Target, a bacterial glutamyl-tRNA amidotransferase or one domain of it: MGMLEQVQADLTAAMKSQEKVRLSSLRMLKSALKNAQIEAGTLDDAAAMSVIMKLCKQRKESIEVFEKNNRQELADVEKAELAVLEEYLPKGLSDEELGSIVDEVIAQLGATDPKKQGPVVGAVMKKLAGKPVDGKKVNELVRSRLSGPA

Starting design, a 63-residue minibinder: SSAEERRQLIKLLKKQIKRIQRLMKDLQAIIKEDGDTDEAKDTAKEIAAIAKDAPRVRKKIAQ

Modelled complex:
Amino acid sequence: MGMLEQVQADLTAAMKSQEKVRLSSLRMLKSALKNAQIEAGTLDDAAAMSVIMKLCKQRKESIEVFEKNNRQELADVEKAELAVLEEYLPKGLSDEELGSIVDEVIAQLGATDPKKQGPVVGAVMKKLAGKPVDGKKVNELVRSRLSGPA
Amino acid sequence: SSAEERRQLIKLLKKQIKRIQRLMKDLQAIIKEDGDTDEAKDTAKEIAAIAKDAPRVRKKIAQ
């Protein structure tokens, strides 16, 4: 069963349970997945993952802005929607797991100076294809590893 | 500073507008799907609450 079919089944179930936040989140996810399918002609797992990660990123950005401006009630709704979307992501890597992968790539590439950040980040992201990972976090971690002593 | 505060308020307004846009799409879907009257009413109330705050934020940006 593909991601779009799973989201549709969950949406149908959520209608029976009358869970407003879940319904809203799933409608938006279904719409985003359908749009991506129309644009590409197909929707494989990687494309579906990219869509979900983008929606999650947008919610995280909204949470930050709403909290910074003392709009906790708006932030809380975004957090509830984020939690629903995150159900469709594979389990993310811990900070330790990500650090180990970065260190492995650095060793494999023999990267010893900050000029290698781009190549290292690229190789890490390729190795993490299909997993929910924040590219900004990867960039920061690689920069940190290449700028300091081990 | 006043410039940094203005920048933060613009970010807030942009996120409020994006929230409203998402809720309006959701409201359209609820109505099309036979319309749970309570769900549609709750969604409309949420839109109205955000829309009521947006003029206040816009005024602060203009100061």

The site is almost entirely helical. At one end, target Val65, Phe66 and Leu74 form a hydrophobic patch bordered by Asn69 and the loop residue Arg71. Acidic Glu78 and Glu81 lie in the middle, and basic Lys20 and Arg27 mark the other end. Binder helix 1 runs across all three regions, while helix 2 reaches Lys20, Arg27, Arg71 and Leu74. All structures and binding effects described here are computed, not measured.

Each variant is made from, and compared with, the best design so far, called the template. Mutations always refer to the binder.

The L12S variant has much weaker predicted binding than the starting design. Leu12, in helix 1, rests against target Val65, Phe66 and Asn69, and serine retains only Asn69. Binder Gln8 and Gln16 make new contacts nearby, but these apparently cannot replace a nonpolar side chain covering the hydrophobic patch.

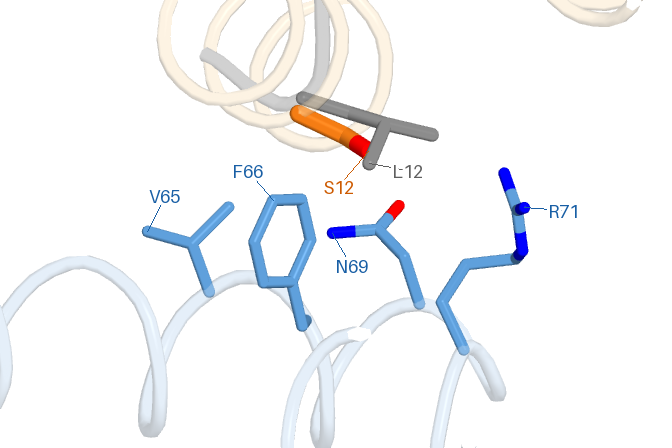
L12S with target Val65, Phe66, Asn69 and Arg71; in the close-ups, the old side chain is gray, the new one orange and target residues blue. These views use one predicted model apiece and draw its polar contacts as dashes; the text goes by what most predictions agree on, which may be fewer bonds.

With R19P/I50V, computed binding goes down sharply, and the complex has no reliable geometry. In the template, Arg19 of helix 1 forms salt bridges with target Glu78 and Glu81, and Ile50 of helix 2 touches Leu74. Proline removes the charge and tends to disrupt helices, making it the likelier cause, although the shorter valine may contribute.

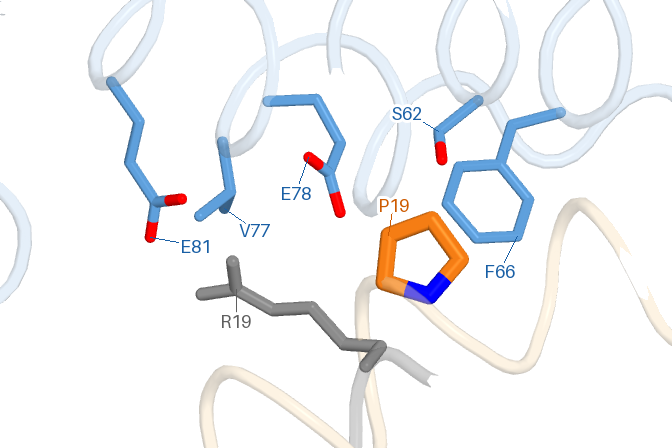
R19P, overlaid on the template's pose, with target Ser62, Phe66, Val77, Glu78 and Glu81.

L12A/K15E/I30Y is far less likely to bind, by the model, and its placement is uncertain. All three mutations are in helix 1. Alanine shrinks the side chain on the hydrophobic patch, glutamate puts a like charge where Lys15 paired with target Glu61, and tyrosine adds bulk where Ile30 met Arg27. Any of them could be responsible.

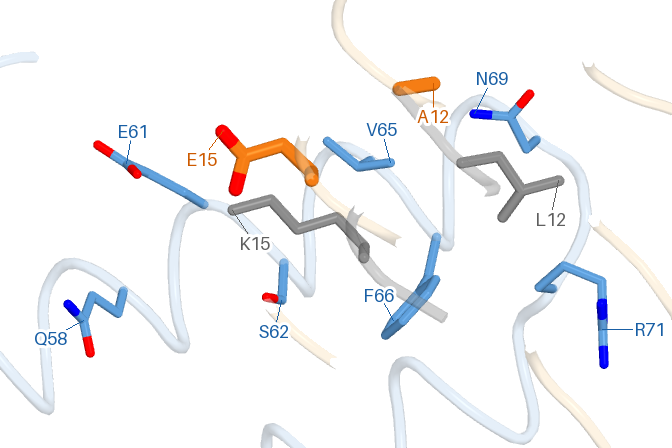
K15E and L12A with target Gln58, Glu61, Ser62, Val65, Phe66, Asn69 and Arg71.

Predicted binding is weaker for T43W. Thr43, in helix 2, only grazes target Lys20, whereas tryptophan lies against both Lys20 and Ser24. Some contacts form elsewhere, but binder Lys11 leaves Val65, and binder Arg22 loses Arg59 and its salt bridge with Glu78. The large ring may shift the binder, so that a local gain costs more along helix 1.

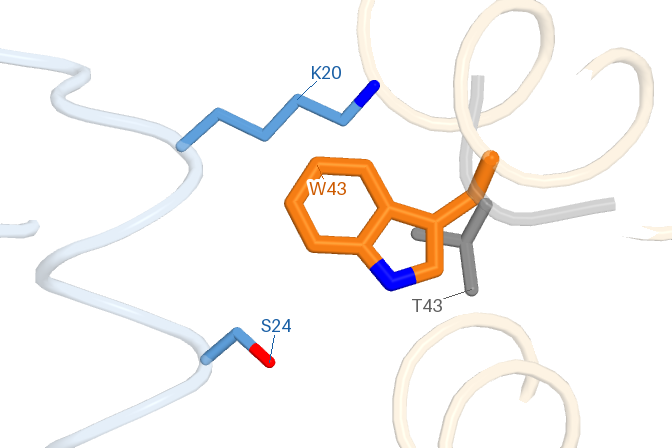
T43W with target Lys20 and Ser24.

D36N/E39L leaves computed binding about the same. Asn36, in the loop, forms a hydrogen bond with target Gln18, which the aspartate hardly reached. In helix 2, Leu39 trades the glutamate's salt bridge with Arg27 for contact with Lys20. Binder Arg22 again loses Glu78, so that loss alone need not be costly. Gains and losses may cancel, and the starting design remains the template.

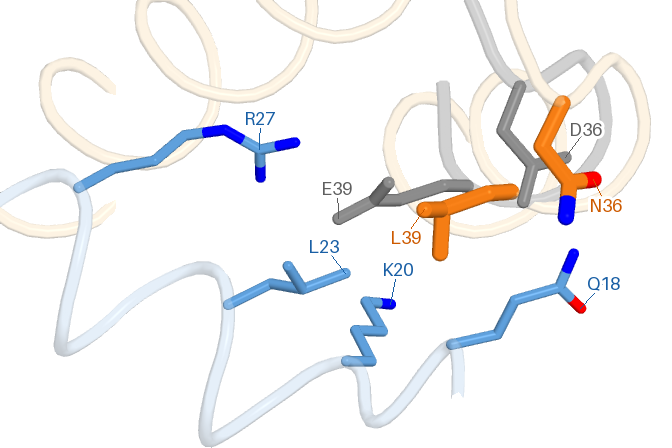
E39L and D36N with target Gln18, Lys20, Leu23 and Arg27.

The D34E variant is superior by the score and becomes the template. Asp34, at the end of helix 1, has no consistent partner, but glutamate, longer by one methylene, forms a salt bridge with target Arg27. Binder Glu33 gives up its own bridge to that arginine, so the benefit may come from a better-placed charge or from glutamate's greater preference for helices.

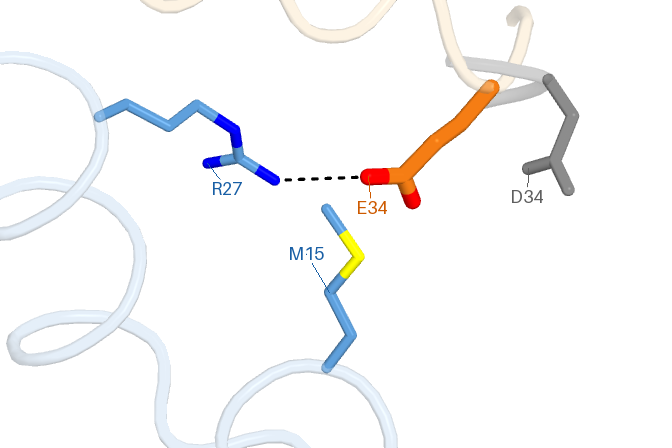
D34E with target Met15 and Arg27.

For Q8R/I30R, both in helix 1, predicted binding is much weaker. Position 8 moves from target Lys68 to a hydrogen bond with Asn69. Arg30 donates a hydrogen bond to the backbone of target Lys20, but brings a positive charge close to Arg27, against which the isoleucine had packed. Binder Glu39 also loses its salt bridge with Arg27. Repulsion at this basic end is a plausible cause, though neither mutation is tested alone.

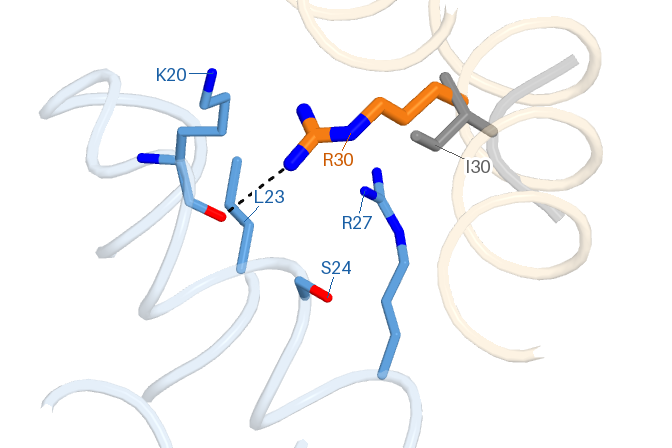
I30R with target Lys20, Leu23, Ser24 and Arg27.

R19S makes the design far less likely to bind, by the model, with no dependable binding arrangement. Serine is too short and lacks the charge to replace the helix 1 arginine's salt bridges with target Glu78 and Glu81. This single mutation shows that losing Arg19 is enough to undermine the predicted complex, even without a proline.

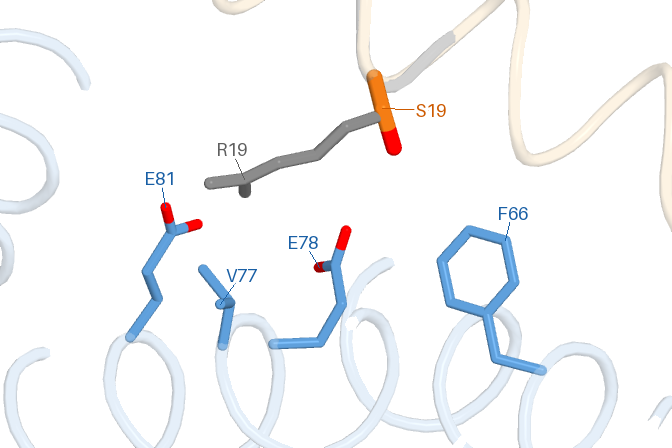
R19S, overlaid on the template's pose, with target Phe66, Val77, Glu78 and Glu81.

Computed binding goes down steeply with Q16Y/D26E/E34W, and the model cannot settle on a complex. Along helix 1, tyrosine replaces a glutamine at the fringe of target Phe66 and Arg71, and tryptophan removes the Glu34 salt bridge with Arg27. Glu26 keeps its charge but may be too long to reproduce the aspartate's hydrogen bond with Ser24 and bridge with Arg27. These effects cannot be separated.

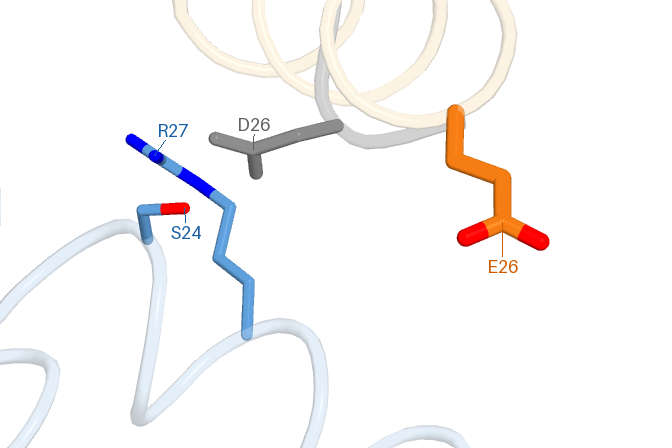
D26E, overlaid on the template's pose, with target Ser24 and Arg27.

A29V/D38K/D42E is more likely to bind, by the model, and all three mutations are carried forward. Val29, in helix 1, only brushes target Arg27, as alanine did. In helix 2, position 38 has no lasting target contact with either side chain, and position 42 still lies against Lys20. The binder even loses the Asp26 hydrogen bond with Ser24 and the Glu34 bridge with Arg27. The contacts do not explain the gain.

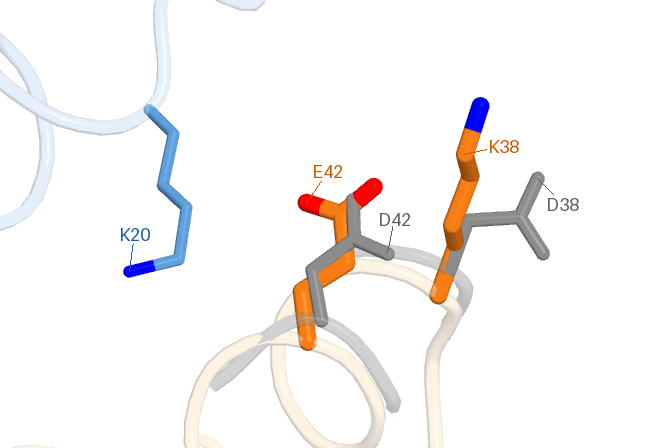
D42E and D38K, with target Lys20.

Q8G/L12F/R19P is greatly inferior by the score and yields no trustworthy pose. Glycine replaces a glutamine at the margin of target Lys68 and Asn69, and phenylalanine enlarges the side chain on Phe66 and Asn69. Proline eliminates the salt bridges with Glu78 and Glu81 and, like glycine, may destabilize helix 1. Losing Arg19 could suffice, so this variant says little about phenylalanine at position 12.

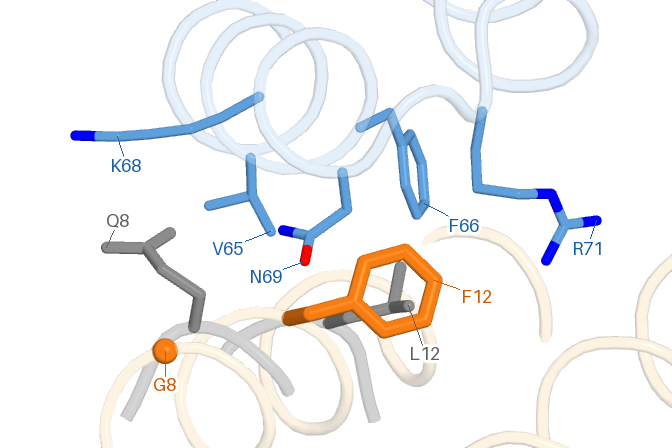
L12F and Q8G, overlaid on the template's pose, with target Val65, Phe66, Lys68, Asn69 and Arg71.

With Q8L/E34L/E39N, predicted binding is far weaker and the binder's position is unresolved. Gln8 and Glu34, in helix 1, make only marginal contacts in this template, but Glu39 in helix 2 touches target Leu23 and pairs with Arg27. Removing both acids may leave the basic end of the site poorly matched. The Glu39 bridge alone is an unlikely explanation, since D36N/E39L tolerated its loss.

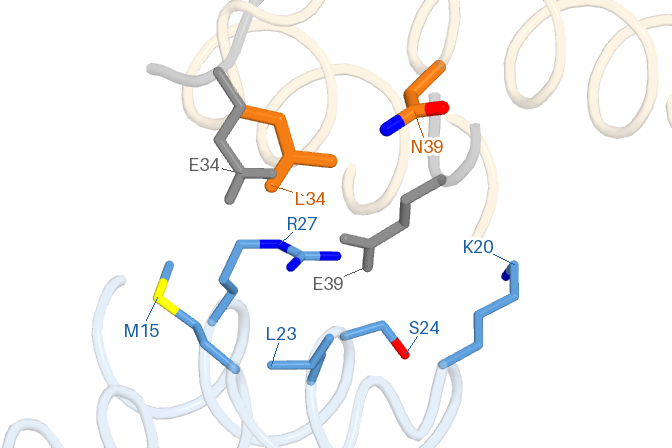
E39N and E34L, overlaid on the template's pose, with target Met15, Lys20, Leu23, Ser24 and Arg27.

The L12N/E34A variant is much less likely to bind, by the model, and cannot be placed with confidence. Asparagine puts a polar amide where leucine met target Phe66 and Asn69, while alanine removes an acid that only skims Met15 and Arg27. The result resembles L12S and points to position 12, although a share from E34A cannot be excluded.

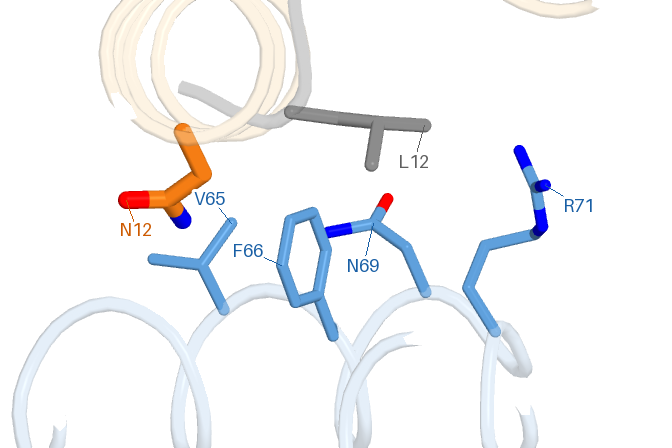
L12N, overlaid on the template's pose, with target Val65, Phe66, Asn69 and Arg71.

Computed binding goes up with K15I/Q16L, which becomes the template. In helix 1, Ile15 gives up the lysine's salt bridge with target Glu61 but keeps Ser62, Val65 and Phe66. Leu16 packs against Phe66, which glutamine scarcely touched. Elsewhere, binder Leu12 regains Val65, Arg22 adds a bridge with Glu81, and Val29 reaches Arg27. Fuller nonpolar coverage of the patch probably outweighs the lost charge pair, though the credit belongs to the two mutations jointly.

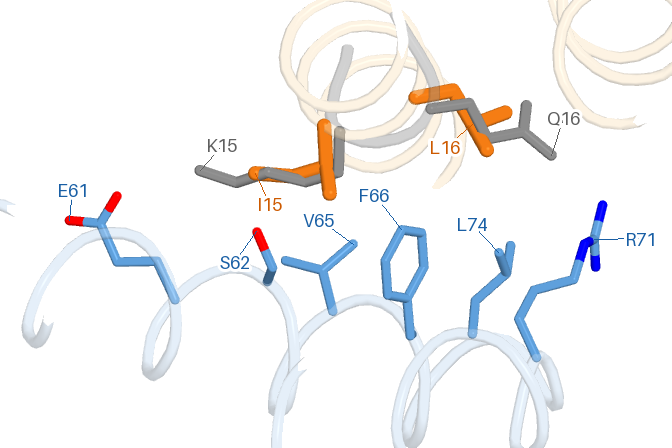
K15I and Q16L with target Glu61, Ser62, Val65, Phe66, Arg71 and Leu74.

K11Q leaves predicted binding essentially unchanged. The helix 1 glutamine lies against target Val65, which Lys11 now hardly meets, and binder Gln8 gains a hydrogen bond with the backbone of Lys68. These contacts at the rim of the patch seem to add little, and the template keeps its lysine.

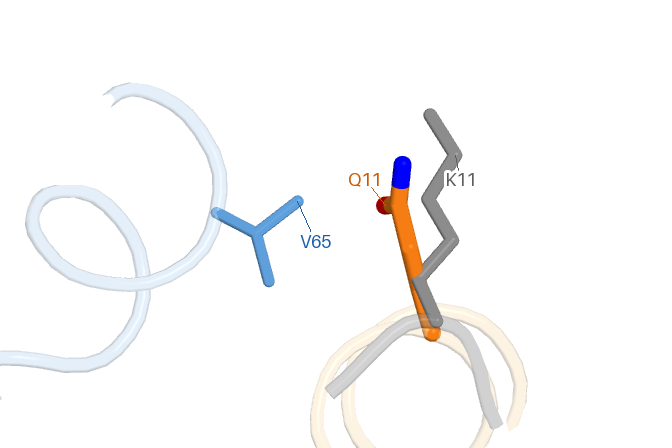
K11Q with target Val65.

L12M is inferior by the score. Methionine preserves contact with target Val65, Phe66 and Asn69 but not with Arg71, which leucine reaches in this template. Binder Lys11 gains Val65, while Val29 loses Arg27 and Ile50 loses Leu74. The penalty is smaller than for serine in the starting design, suggesting that nonpolar character matters most and that leucine's branched shape fits better than a flexible chain.

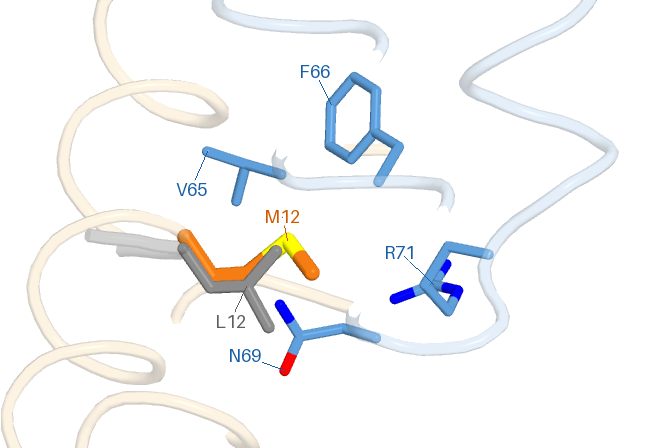
L12M with target Val65, Phe66, Asn69 and Arg71.

For Q8Y/D26T, both in helix 1, computed binding goes down. Tyr8 rests on target Lys68 just as glutamine did. Thr26 still touches Arg27 but lacks the aspartate's salt bridge with it and the contact with Met28. Binder Glu39 packs more closely on Leu23 and Arg27, while Val29 and Ile50 lose their partners. The missing charge is the likelier cause, although it is not isolated.

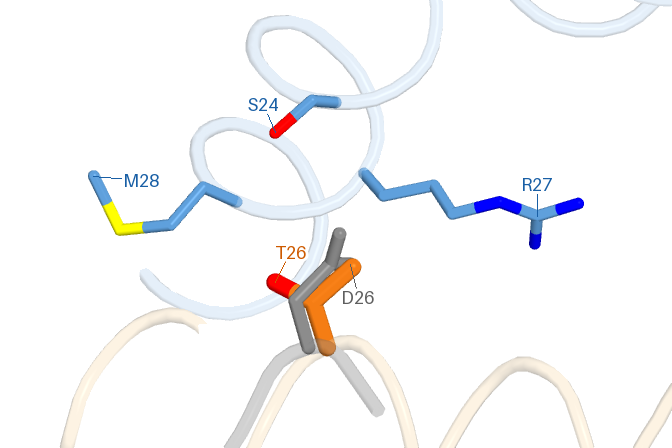
D26T with target Ser24, Arg27 and Met28.

Predicted binding is weaker with K11Q/K25F/E39M. Gln11 again meets target Val65. Phe25, in helix 1, reaches Met28 and Ser31 where lysine had no regular partner, and Met39, in helix 2, exchanges the Arg27 salt bridge for contact with Gln18 and Leu23. Binder Asp26 shifts from Met28 to Ser24, and Leu12 loses Arg71. Because K11Q alone is neutral, the decline probably involves K25F, E39M or both, despite their added nonpolar contacts.

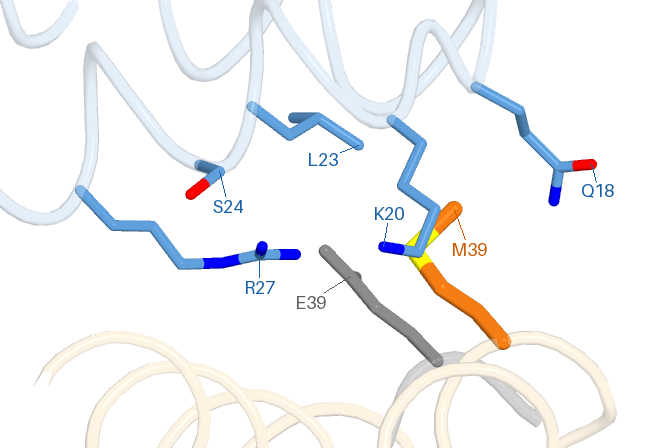
E39M with target Gln18, Lys20, Leu23, Ser24 and Arg27.

The best design overall carries K15I/Q16L/A29V/D34E/D38K/D42E. Its predicted binding is far stronger than that of the starting design, and its interface is modelled with confidence.

Final design: SSAEERRQLIKLLKILIKRIQRLMKDLQVIIKEEGDTKEAKETAKEIAAIAKDAPRVRKKIAQ

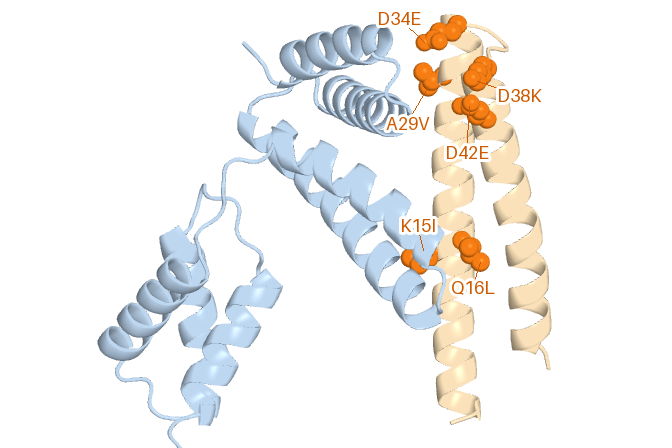
The whole final complex, with the target pale blue, the binder pale orange and side chains that differ from the start as orange spheres.

For this target, the predictions favor a helix that matches each region of the site in turn. The Val65 and Phe66 patch calls for branched nonpolar side chains: leucine at binder position 12, supported by Ile15 and Leu16, with Ile50 on neighboring Leu74. Target Glu78 and Glu81 call for a long, positive side chain, supplied by binder Arg19 and reinforced by Arg22. Positions 12 and 19 have the clearest evidence, since single mutations at each cause large predicted losses.

The basic residues are best met with acids, on evidence that comes mostly from combined mutations. Binder Asp26 and Glu39 pair with target Arg27, which Val29 and Ile30 also touch, and Glu34 is favored over aspartate nearby. Binder Glu42 and Glu46 meet Lys20, and Asp53 pairs with Arg71.

The predictions argue against small or polar residues at position 12, loss of Arg19 and tryptophan at position 43. More tentatively, they disfavor proline in helix 1, a positive charge at position 30 and removing acids around Arg27. Extra contacts at the edges of the site do not by themselves improve predicted binding.